Researcher: What surface does the binder cover?

Modeller: A stretch of helices and loops on a flagellin N-methylase from Planctomycetota, combining a hydrophobic patch near the N-terminus with more polar, charged regions. All structures and binding effects here are computed predictions, not experimental findings.

Researcher: The target sequence is: MSFMSLGLFGSFGFSRMCSQSDHPLAPWYVAGLAFECSQCGRCCAGPEEGYVWLTEAEIIAIASHLGMDPVEVRKRYVRKAEGRYSLREVPRSHDCVFLTADQGNGRGCRIYPVRPAQCRTWPFWDANLQDPTSWTLANLRCKGINRGRRFSFEEIELRRRATHAR

The starting 69-residue minibinder is: QSLKERIKEILIKELVRIYKKLEAQVKKLQKKVHKSGDYEKELEMQKIAKAKVRKMVIIEEIVMKIMAL

Computed backbone of the complex, before any changes:
Amino acid sequence: MSFMSLGLFGSFGFSRMCSQSDHPLAPWYVAGLAFECSQCGRCCAGPEEGYVWLTEAEIIAIASHLGMDPVEVRKRYVRKAEGRYSLREVPRSHDCVFLTADQGNGRGCRIYPVRPAQCRTWPFWDANLQDPTSWTLANLRCKGINRGRRFSFEEIELRRRATHAR
Amino acid sequence: QSLKERIKEILIKELVRIYKKLEAQVKKLQKKVHKSGDYEKELEMQKIAKAKVRKMVIIEEIVMKIMAL
């Protein structure tokens, strides 16, 4: 019986990733990580319900980008949940309200240049950066991981810390 | 010998079944939080996913040992 035909040795590759050094003085990603957003829309789409938390400054930036009054942006695109503001979702699909319906080239974001920090800092979140296994797990959701240009340690840390400002 | 090969086949088959189930669970966990705004929930789901991956690694090691018998 071949392991290759059952997928054991080709699946995820986690066995080799678990042998990473645990030296306490340097994060495992100190040499940087590659990433490129292809604007595929997968992180913006349902079927799972989700929240994209917003600050006041982010609502204002969205409004400026769209050429709209911030009050109107709140009415049309923002919902209040758990005492915080979040982007609205399309009711049945749970797609982000700003997810486009493009064909042939994926589904983009209507506000890409002014995306909230939560969206803009992906994949450089604490959860994904814990260790190489966490990074590999994130790659299952996002095919841009390990592609494109290399982000330096400093660029990664800037984005990681930005998720804490919320 | 023939019995030994039969026992190995049964064990590997069951271990592969468990491995595939764990793999599916890991993939589902990753899809569930792909646009979560809850960083604490993301960390907890990753902890759960990693525990399942550790079990998968152990299964790979056991299968390798059984194949070598």
């Amino acid at each position: 019986m071949s392991f290759m035909s059952l997928g054991l040795f080709g699946s995820f590759g986690f066995s080799r990733m678990c042998s990473q050094s645990d030296h306490p003085l340097a994060p495992w990603y100190v040499a940087g990580l590659a990433f490129e957003c292809s604007q595929c829309g997968r992180c913006c789409a349902g079927p799972e319900e989700g929240y994209v938390w917003l600050t006041e400054a982010e609502i204002i930036a969205i409004a400026s980008h769209l050429g709209m009054d911030p009050v109107e942006v709140r009415k049309r695109y923002v919902r209040k949940a758990e005492g915080r503001y979040s982007l609205r979702e399309v009711p049945r699909s749970h797609d982000c309200v700003f997810l486009t319906a493009d064909q042939g080239n994926g589904r983009g974001c209507r506000i890409y240049p002014v995306r909230p920090a939560q969206c803009r800092t992906w994949p450089f979140w604490d959860a994904n950066l814990q260790d190489p296994t966490s990074w590999t797990l994130a790659n299952l959701r996002c095919k841009g991981i390990n592609r494109g240009r290399r982000f330096s340690f400093e660029e990664i840390e800037l984005r990681r810390r930005a998720t804490h400002a919320r | 010998q023939s019995l030994k090969e039969r026992i190995k086949e049964i064990l590997i088959k069951e271990l592969v079944r468990i491995y595939k189930k764990l793999e599916a669970q890991v993939k589902k966990l990753q899809k569930k939080v792909h646009k979560s705004g809850d960083y604490e929930k993301e960390l907890e789901m990753q902890k759960i996913a990693k525990a399942k991956v550790r079990k998968m690694v152990i299964i790979e090691e056991i299968v390798m040992k059984i194949m070598a018998l």

Each round edits the baseline, the best binder so far. Would skipping tyrosine in place of Lys31 mean missing a better binder?

Modeller: Yes, predicted binding improves, and Tyr31 enters the baseline. In helix 1, lysine only grazes target Glu48 and Arg141, whereas tyrosine hydrogen-bonds to Arg141 through its own backbone, so the ring may help indirectly. Binder Glu60 loses its hydrogen bond to target Ser15.

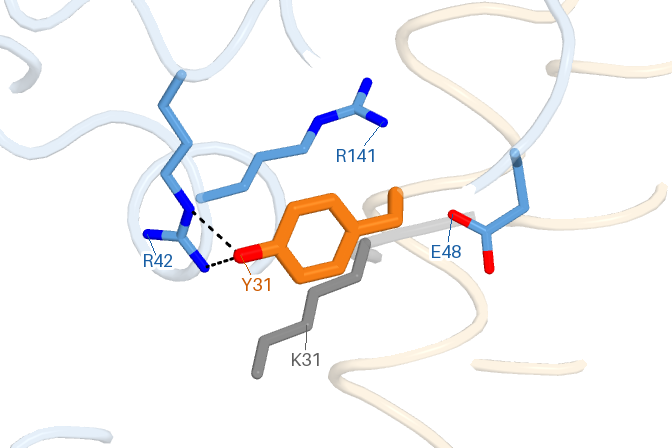
Tyrosine (orange) in place of Lys31 (gray), with target Arg42, Glu48 and Arg141 in blue. Only one of the repeated predictions is pictured each time, with dashes for its possible hydrogen bonds; some don't hold up in repeat predictions, and the text doesn't count them.

Researcher: Can I order isoleucine in place of Val57 without losing binding?

Modeller: Yes, binding is expected to hold steady, and the baseline stays. Both side chains skim target Phe14 from helix 2, and isoleucine adds only a faint contact with target Arg16.

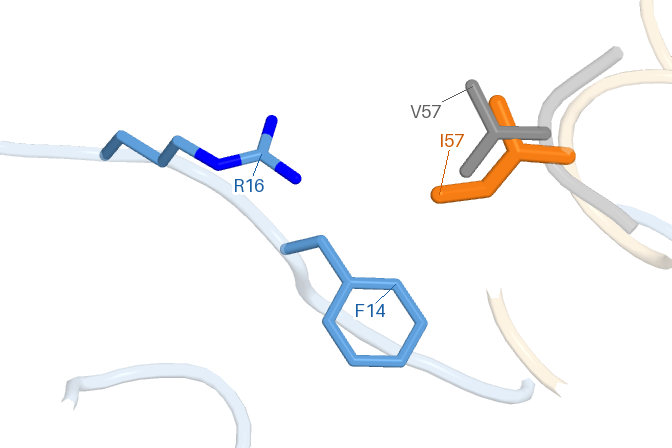
Isoleucine in place of Val57, with target Phe14 and Arg16.

Researcher: Does tryptophan in place of Val33 reduce affinity?

Modeller: Yes, predicted affinity falls, so valine stays. This helix 1 valine rests against target Arg141. Tryptophan may be too bulky, but the variant cannot be placed reliably enough to tell.

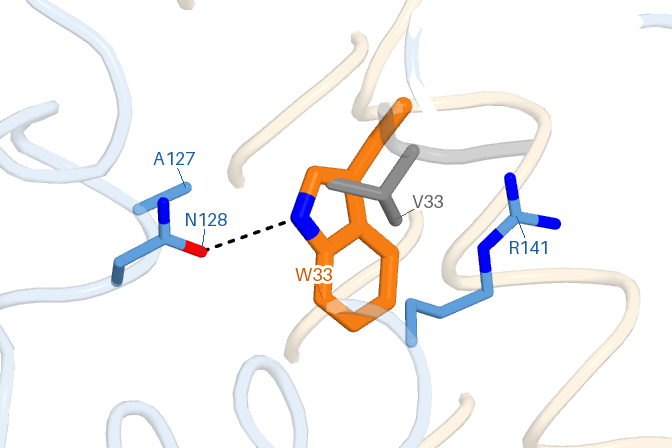
Tryptophan in place of Val33, with target Ala127, Asn128 and Arg141.

Researcher: Briefly, what does arginine in place of Gln46 do?

Modeller: It impairs modelled binding and is set aside. The helix 2 glutamine lightly touches target Ala127, Asn128, Ser134 and Leu137. A longer, charged side chain may fit poorly there, though the variant's placement is uncertain.

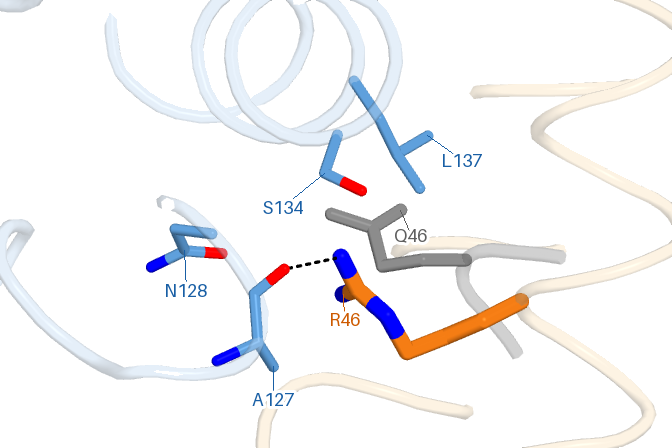
Arginine in place of Gln46, with target Ala127, Asn128, Ser134 and Leu137.

Researcher: Could you tell me whether arginine in place of Glu42 improves affinity?

Modeller: No, computed affinity is steady, and glutamate remains. Either residue lies against target Trp125 from helix 2, suggesting that this contact depends more on the side chain's carbons than on its charge.

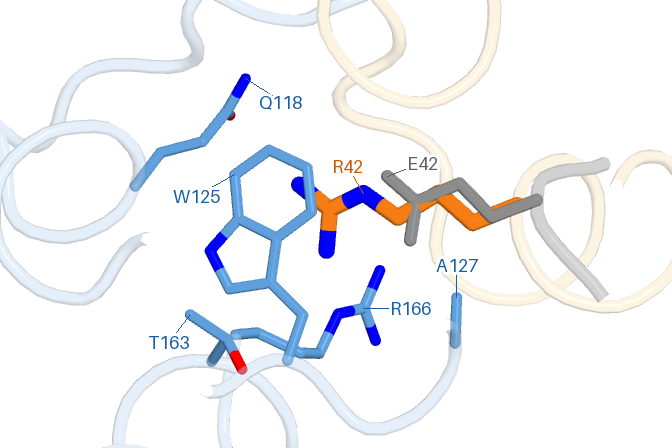
Arginine in place of Glu42, with target Trp125, Ala127 and Arg166.

Researcher: Would arginine in place of Glu23 compromise the binder's hold?

Modeller: Unlikely; the predicted hold is about the same, and the baseline stands. Neither side chain keeps a consistent target contact from this helix 1 position, which may explain why reversing the charge matters little.

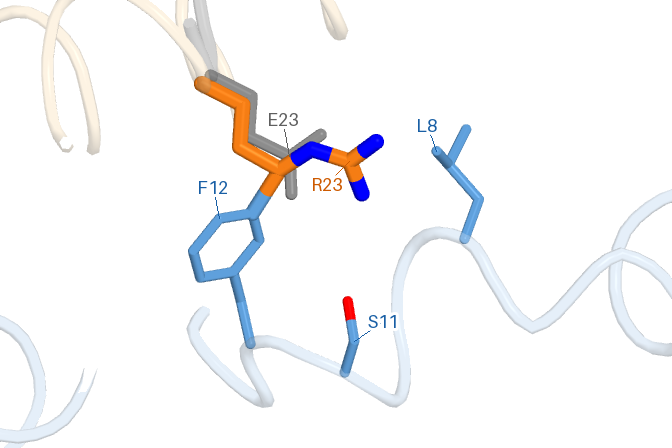
Arginine in place of Glu23, with target Leu8, Ser11 and Phe12.

Researcher: Would I miss a better binder by leaving out asparagine in place of Tyr39?

Modeller: Yes, it is predicted to bind better, and Asn39 joins Tyr31 in the baseline. Early in helix 2, tyrosine leans on target His164. Asparagine instead sits against target Asp126 and hydrogen-bonds to it, so a short amide appears to suit this acidic neighbour. Binder Met67 also gains contact with target Ser2.

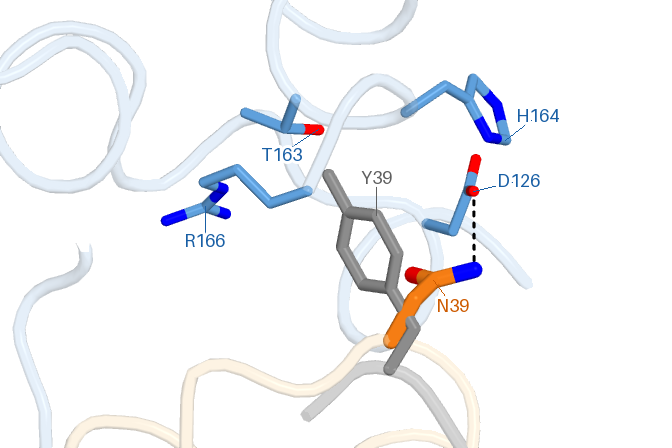
Asparagine in place of Tyr39, with target Asp126, His164 and Arg166.

Researcher: Can I use leucine in place of Lys35 without sacrificing binding?

Modeller: No, predicted binding drops sharply, so lysine stays. From helix 1, it forms a salt bridge with target Glu89 and hydrogen-bonds to the backbones of target Glu48 and His94, while its own backbone pairs with target Tyr51. Leucine, lacking the charged amino group, meets target Trp53 and Gln118 instead.

The binder shifts, and its Gly37 loses a backbone hydrogen bond to target Trp53. Binder Lys32 takes over the Glu89 and His94 contacts, suggesting that this site attracts a positive charge and helps position the helix.

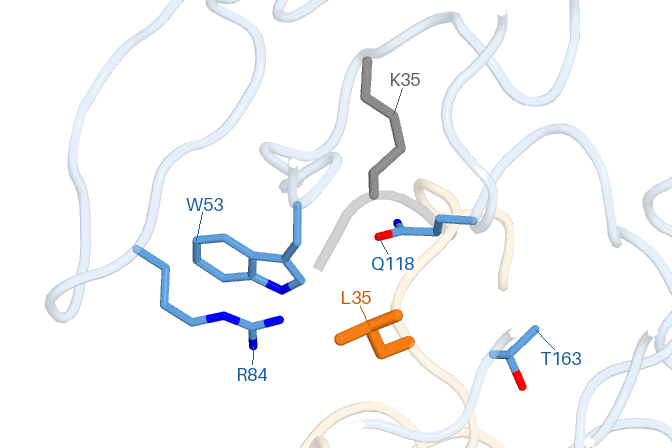
Leucine in place of Lys35, with the old binder laid onto the new pose beside target Trp53 and Gln118.

Researcher: Does threonine in place of Lys28 lower affinity?

Modeller: No, modelled affinity seems steady, and the baseline is unchanged. Both residues just brush target Glu48 from helix 1. Binder Val63, Met64 and Met67 lose contacts near the target's N-terminus, apparently at little cost.

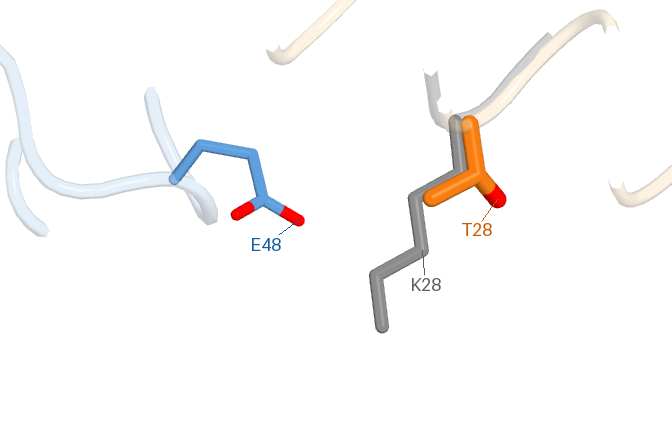
Threonine in place of Lys28, with target Glu48.

Researcher: In short, how does histidine in place of Lys27 affect binding?

Modeller: It improves predicted binding, and His27 is carried forward. This helix 1 position switches from target Phe12 to Leu140, which may suit a compact ring. Binder Tyr31 and Glu60 gain contacts with target Glu48 and Leu8, respectively, and binder Gln46 gains a hydrogen bond to target Asn128. Losses include binder Tyr19's hydrogen bond to the target Leu8 backbone, so the benefit may reflect a wider readjustment.

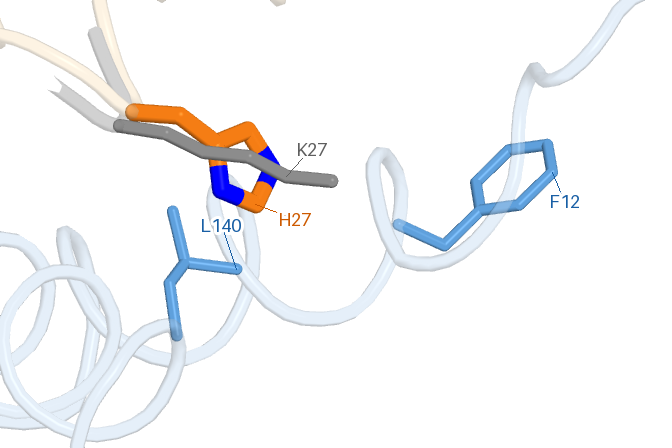
Histidine in place of Lys27, with target Phe12 and Leu140.

Researcher: Can you say whether valine in place of Ile12 raises affinity?

Modeller: No, computed affinity is similar, so isoleucine remains. It has no lasting target contact from helix 1, and valine scarcely reaches target Leu6.

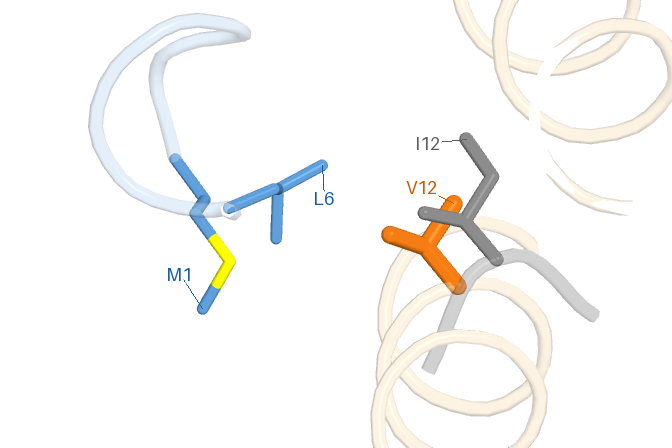
Valine in place of Ile12, with target Met1 and Leu6.

Researcher: Would alanine in place of Glu60 loosen the hold?

Modeller: Yes, the predicted hold weakens, and glutamate stays. Both residues contact target Leu8 from helix 2, so the local contacts don't explain it. Losses elsewhere may contribute, despite some gains: binder Asn39 no longer hydrogen-bonds to the target His164 backbone, and binder Val53 leaves target Phe14.

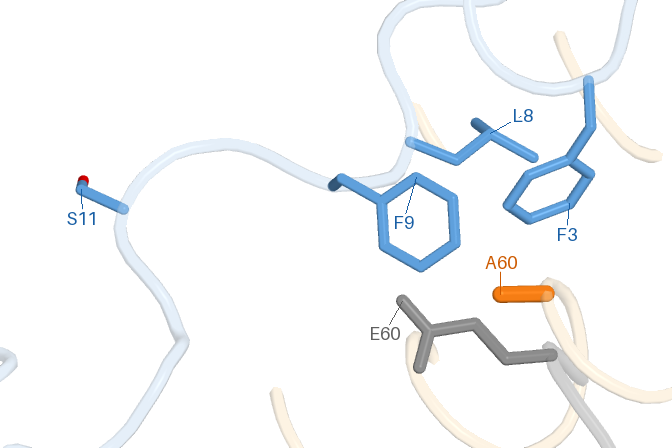
Alanine in place of Glu60, with target Phe3, Leu8, Phe9 and Ser11.

Researcher: On this round's baseline, would skipping arginine in place of Gln46 mean missing a better binder?

Modeller: No, drop it; predicted binding declines steeply. Glutamine now nestles against target Ala127 and Leu137 and hydrogen-bonds to Asn128. Arginine keeps only Leu137, the binder moves, and its Lys35 loses the backbone pairing with target Tyr51. Both rounds suggest that arginine's length or charge fits badly here.

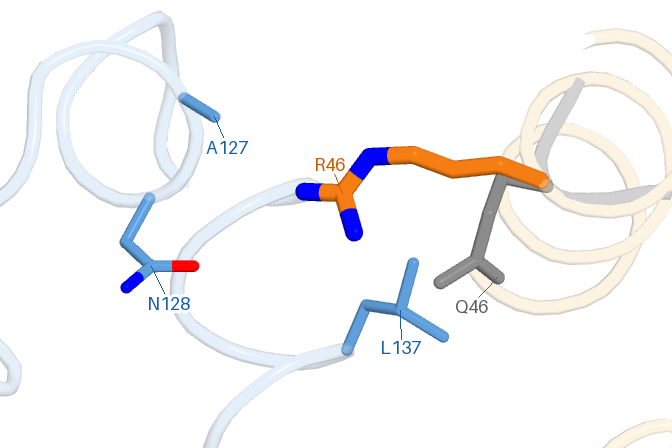
Arginine in place of Gln46, with the old binder laid onto the new pose beside target Ala127, Asn128 and Leu137.

Researcher: Can I order methionine in place of Ile12 and retain binding?

Modeller: Yes, binding is expected to stay level, and the baseline stands. Isoleucine has no stable partner, and methionine, like valine, only grazes target Leu6. The position appears peripheral, although some helix 2 contacts rearrange.

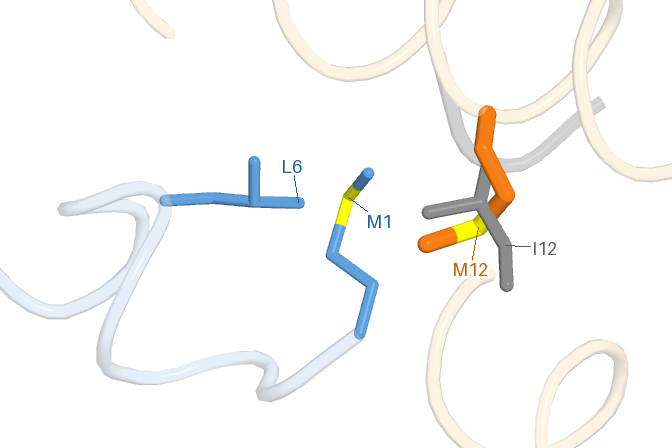
Methionine in place of Ile12, with target Met1 and Leu6.

Researcher: Does asparagine in place of Lys50 reduce affinity?

Modeller: Yes, predicted affinity falls greatly, so lysine is retained. From helix 2, it forms a salt bridge with target Asp131, touches Thr133 and hydrogen-bonds to Ser134. Asparagine keeps all three partners, but an ordinary hydrogen bond replaces the salt bridge. The positive charge therefore seems to be what matters.

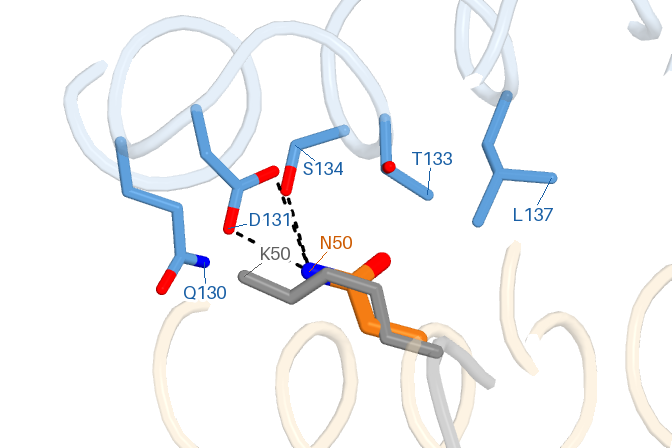
Asparagine in place of Lys50, with target Asp131, Thr133 and Ser134.

Researcher: Briefly, glutamate in place of Val33?

Modeller: It severely impairs modelled binding and is discarded. In this baseline, valine lightly contacts target Trp125 and Asn128. Glutamate may bring charge into a confined space, but its variant has no dependable pose to confirm that.

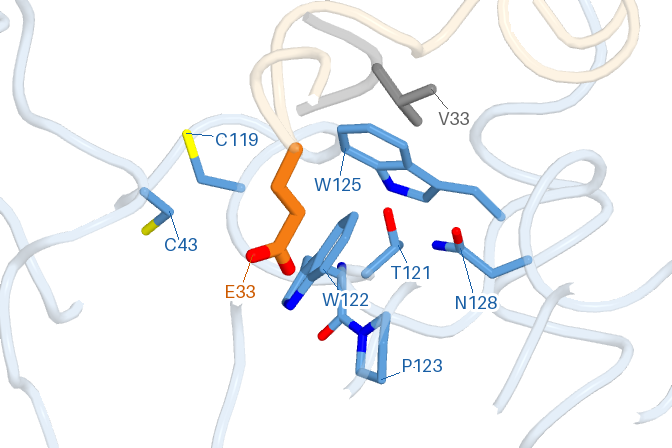
Glutamate in place of Val33, with the variant laid onto the earlier design's pose beside target Trp122, Trp125 and Asn128.

Researcher: Could you tell me whether alanine in place of Val53 improves affinity?

Modeller: No, predicted affinity is steady, and valine stays. Both rest against target Phe14 from helix 2, so a methyl group seems sufficient.

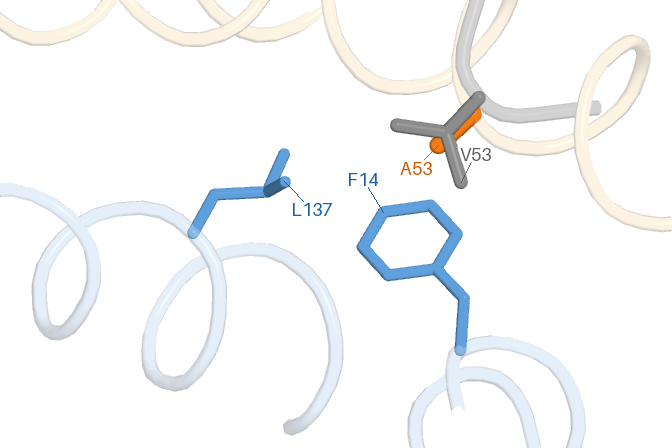
Alanine in place of Val53, with target Phe14 and Leu137.

Researcher: Which design comes out best?

Modeller: The one carrying His27, Tyr31 and Asn39. It is predicted to bind far better than the start, with a confidently modelled interface. Its sequence is: QSLKERIKEILIKELVRIYKKLEAQVHKLQYKVHKSGDNEKELEMQKIAKAKVRKMVIIEEIVMKIMAL

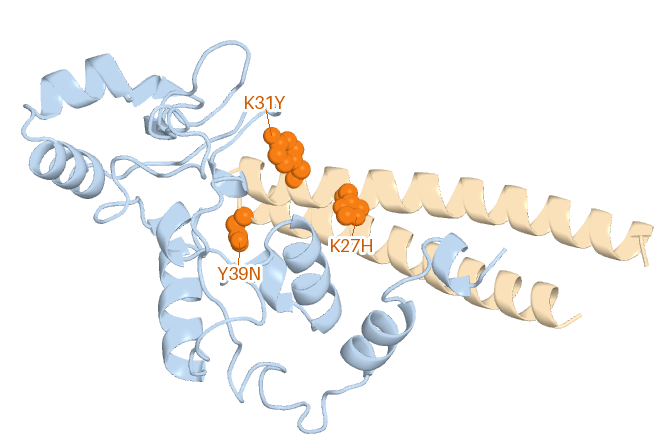
The final complex, with the target pale blue, the binder pale orange and side chains that differ from the start as orange spheres.

Researcher: What does this target want from a binder?

Modeller: The predictions favor positive charges at binder positions 35 and 50, facing target Glu89 and Asp131, and neutral amides at 39 and 46, hydrogen-bonding to target Asp126 and Asn128. They also favor rings at 27 and 31: histidine against target Leu140, and tyrosine lying against target Arg141 and the loop from Ala45 to Glu48, with hydrogen bonds to that loop's backbone.

Binder positions 12, 23, 28, 42, 53 and 57 tolerate the edits tried without predicted gain. The predictions favor keeping the binder's Glu60 and its small, nonpolar Val33, while avoiding bulk or negative charge at 33, arginine at 46 and the loss of either Lys35 or Lys50.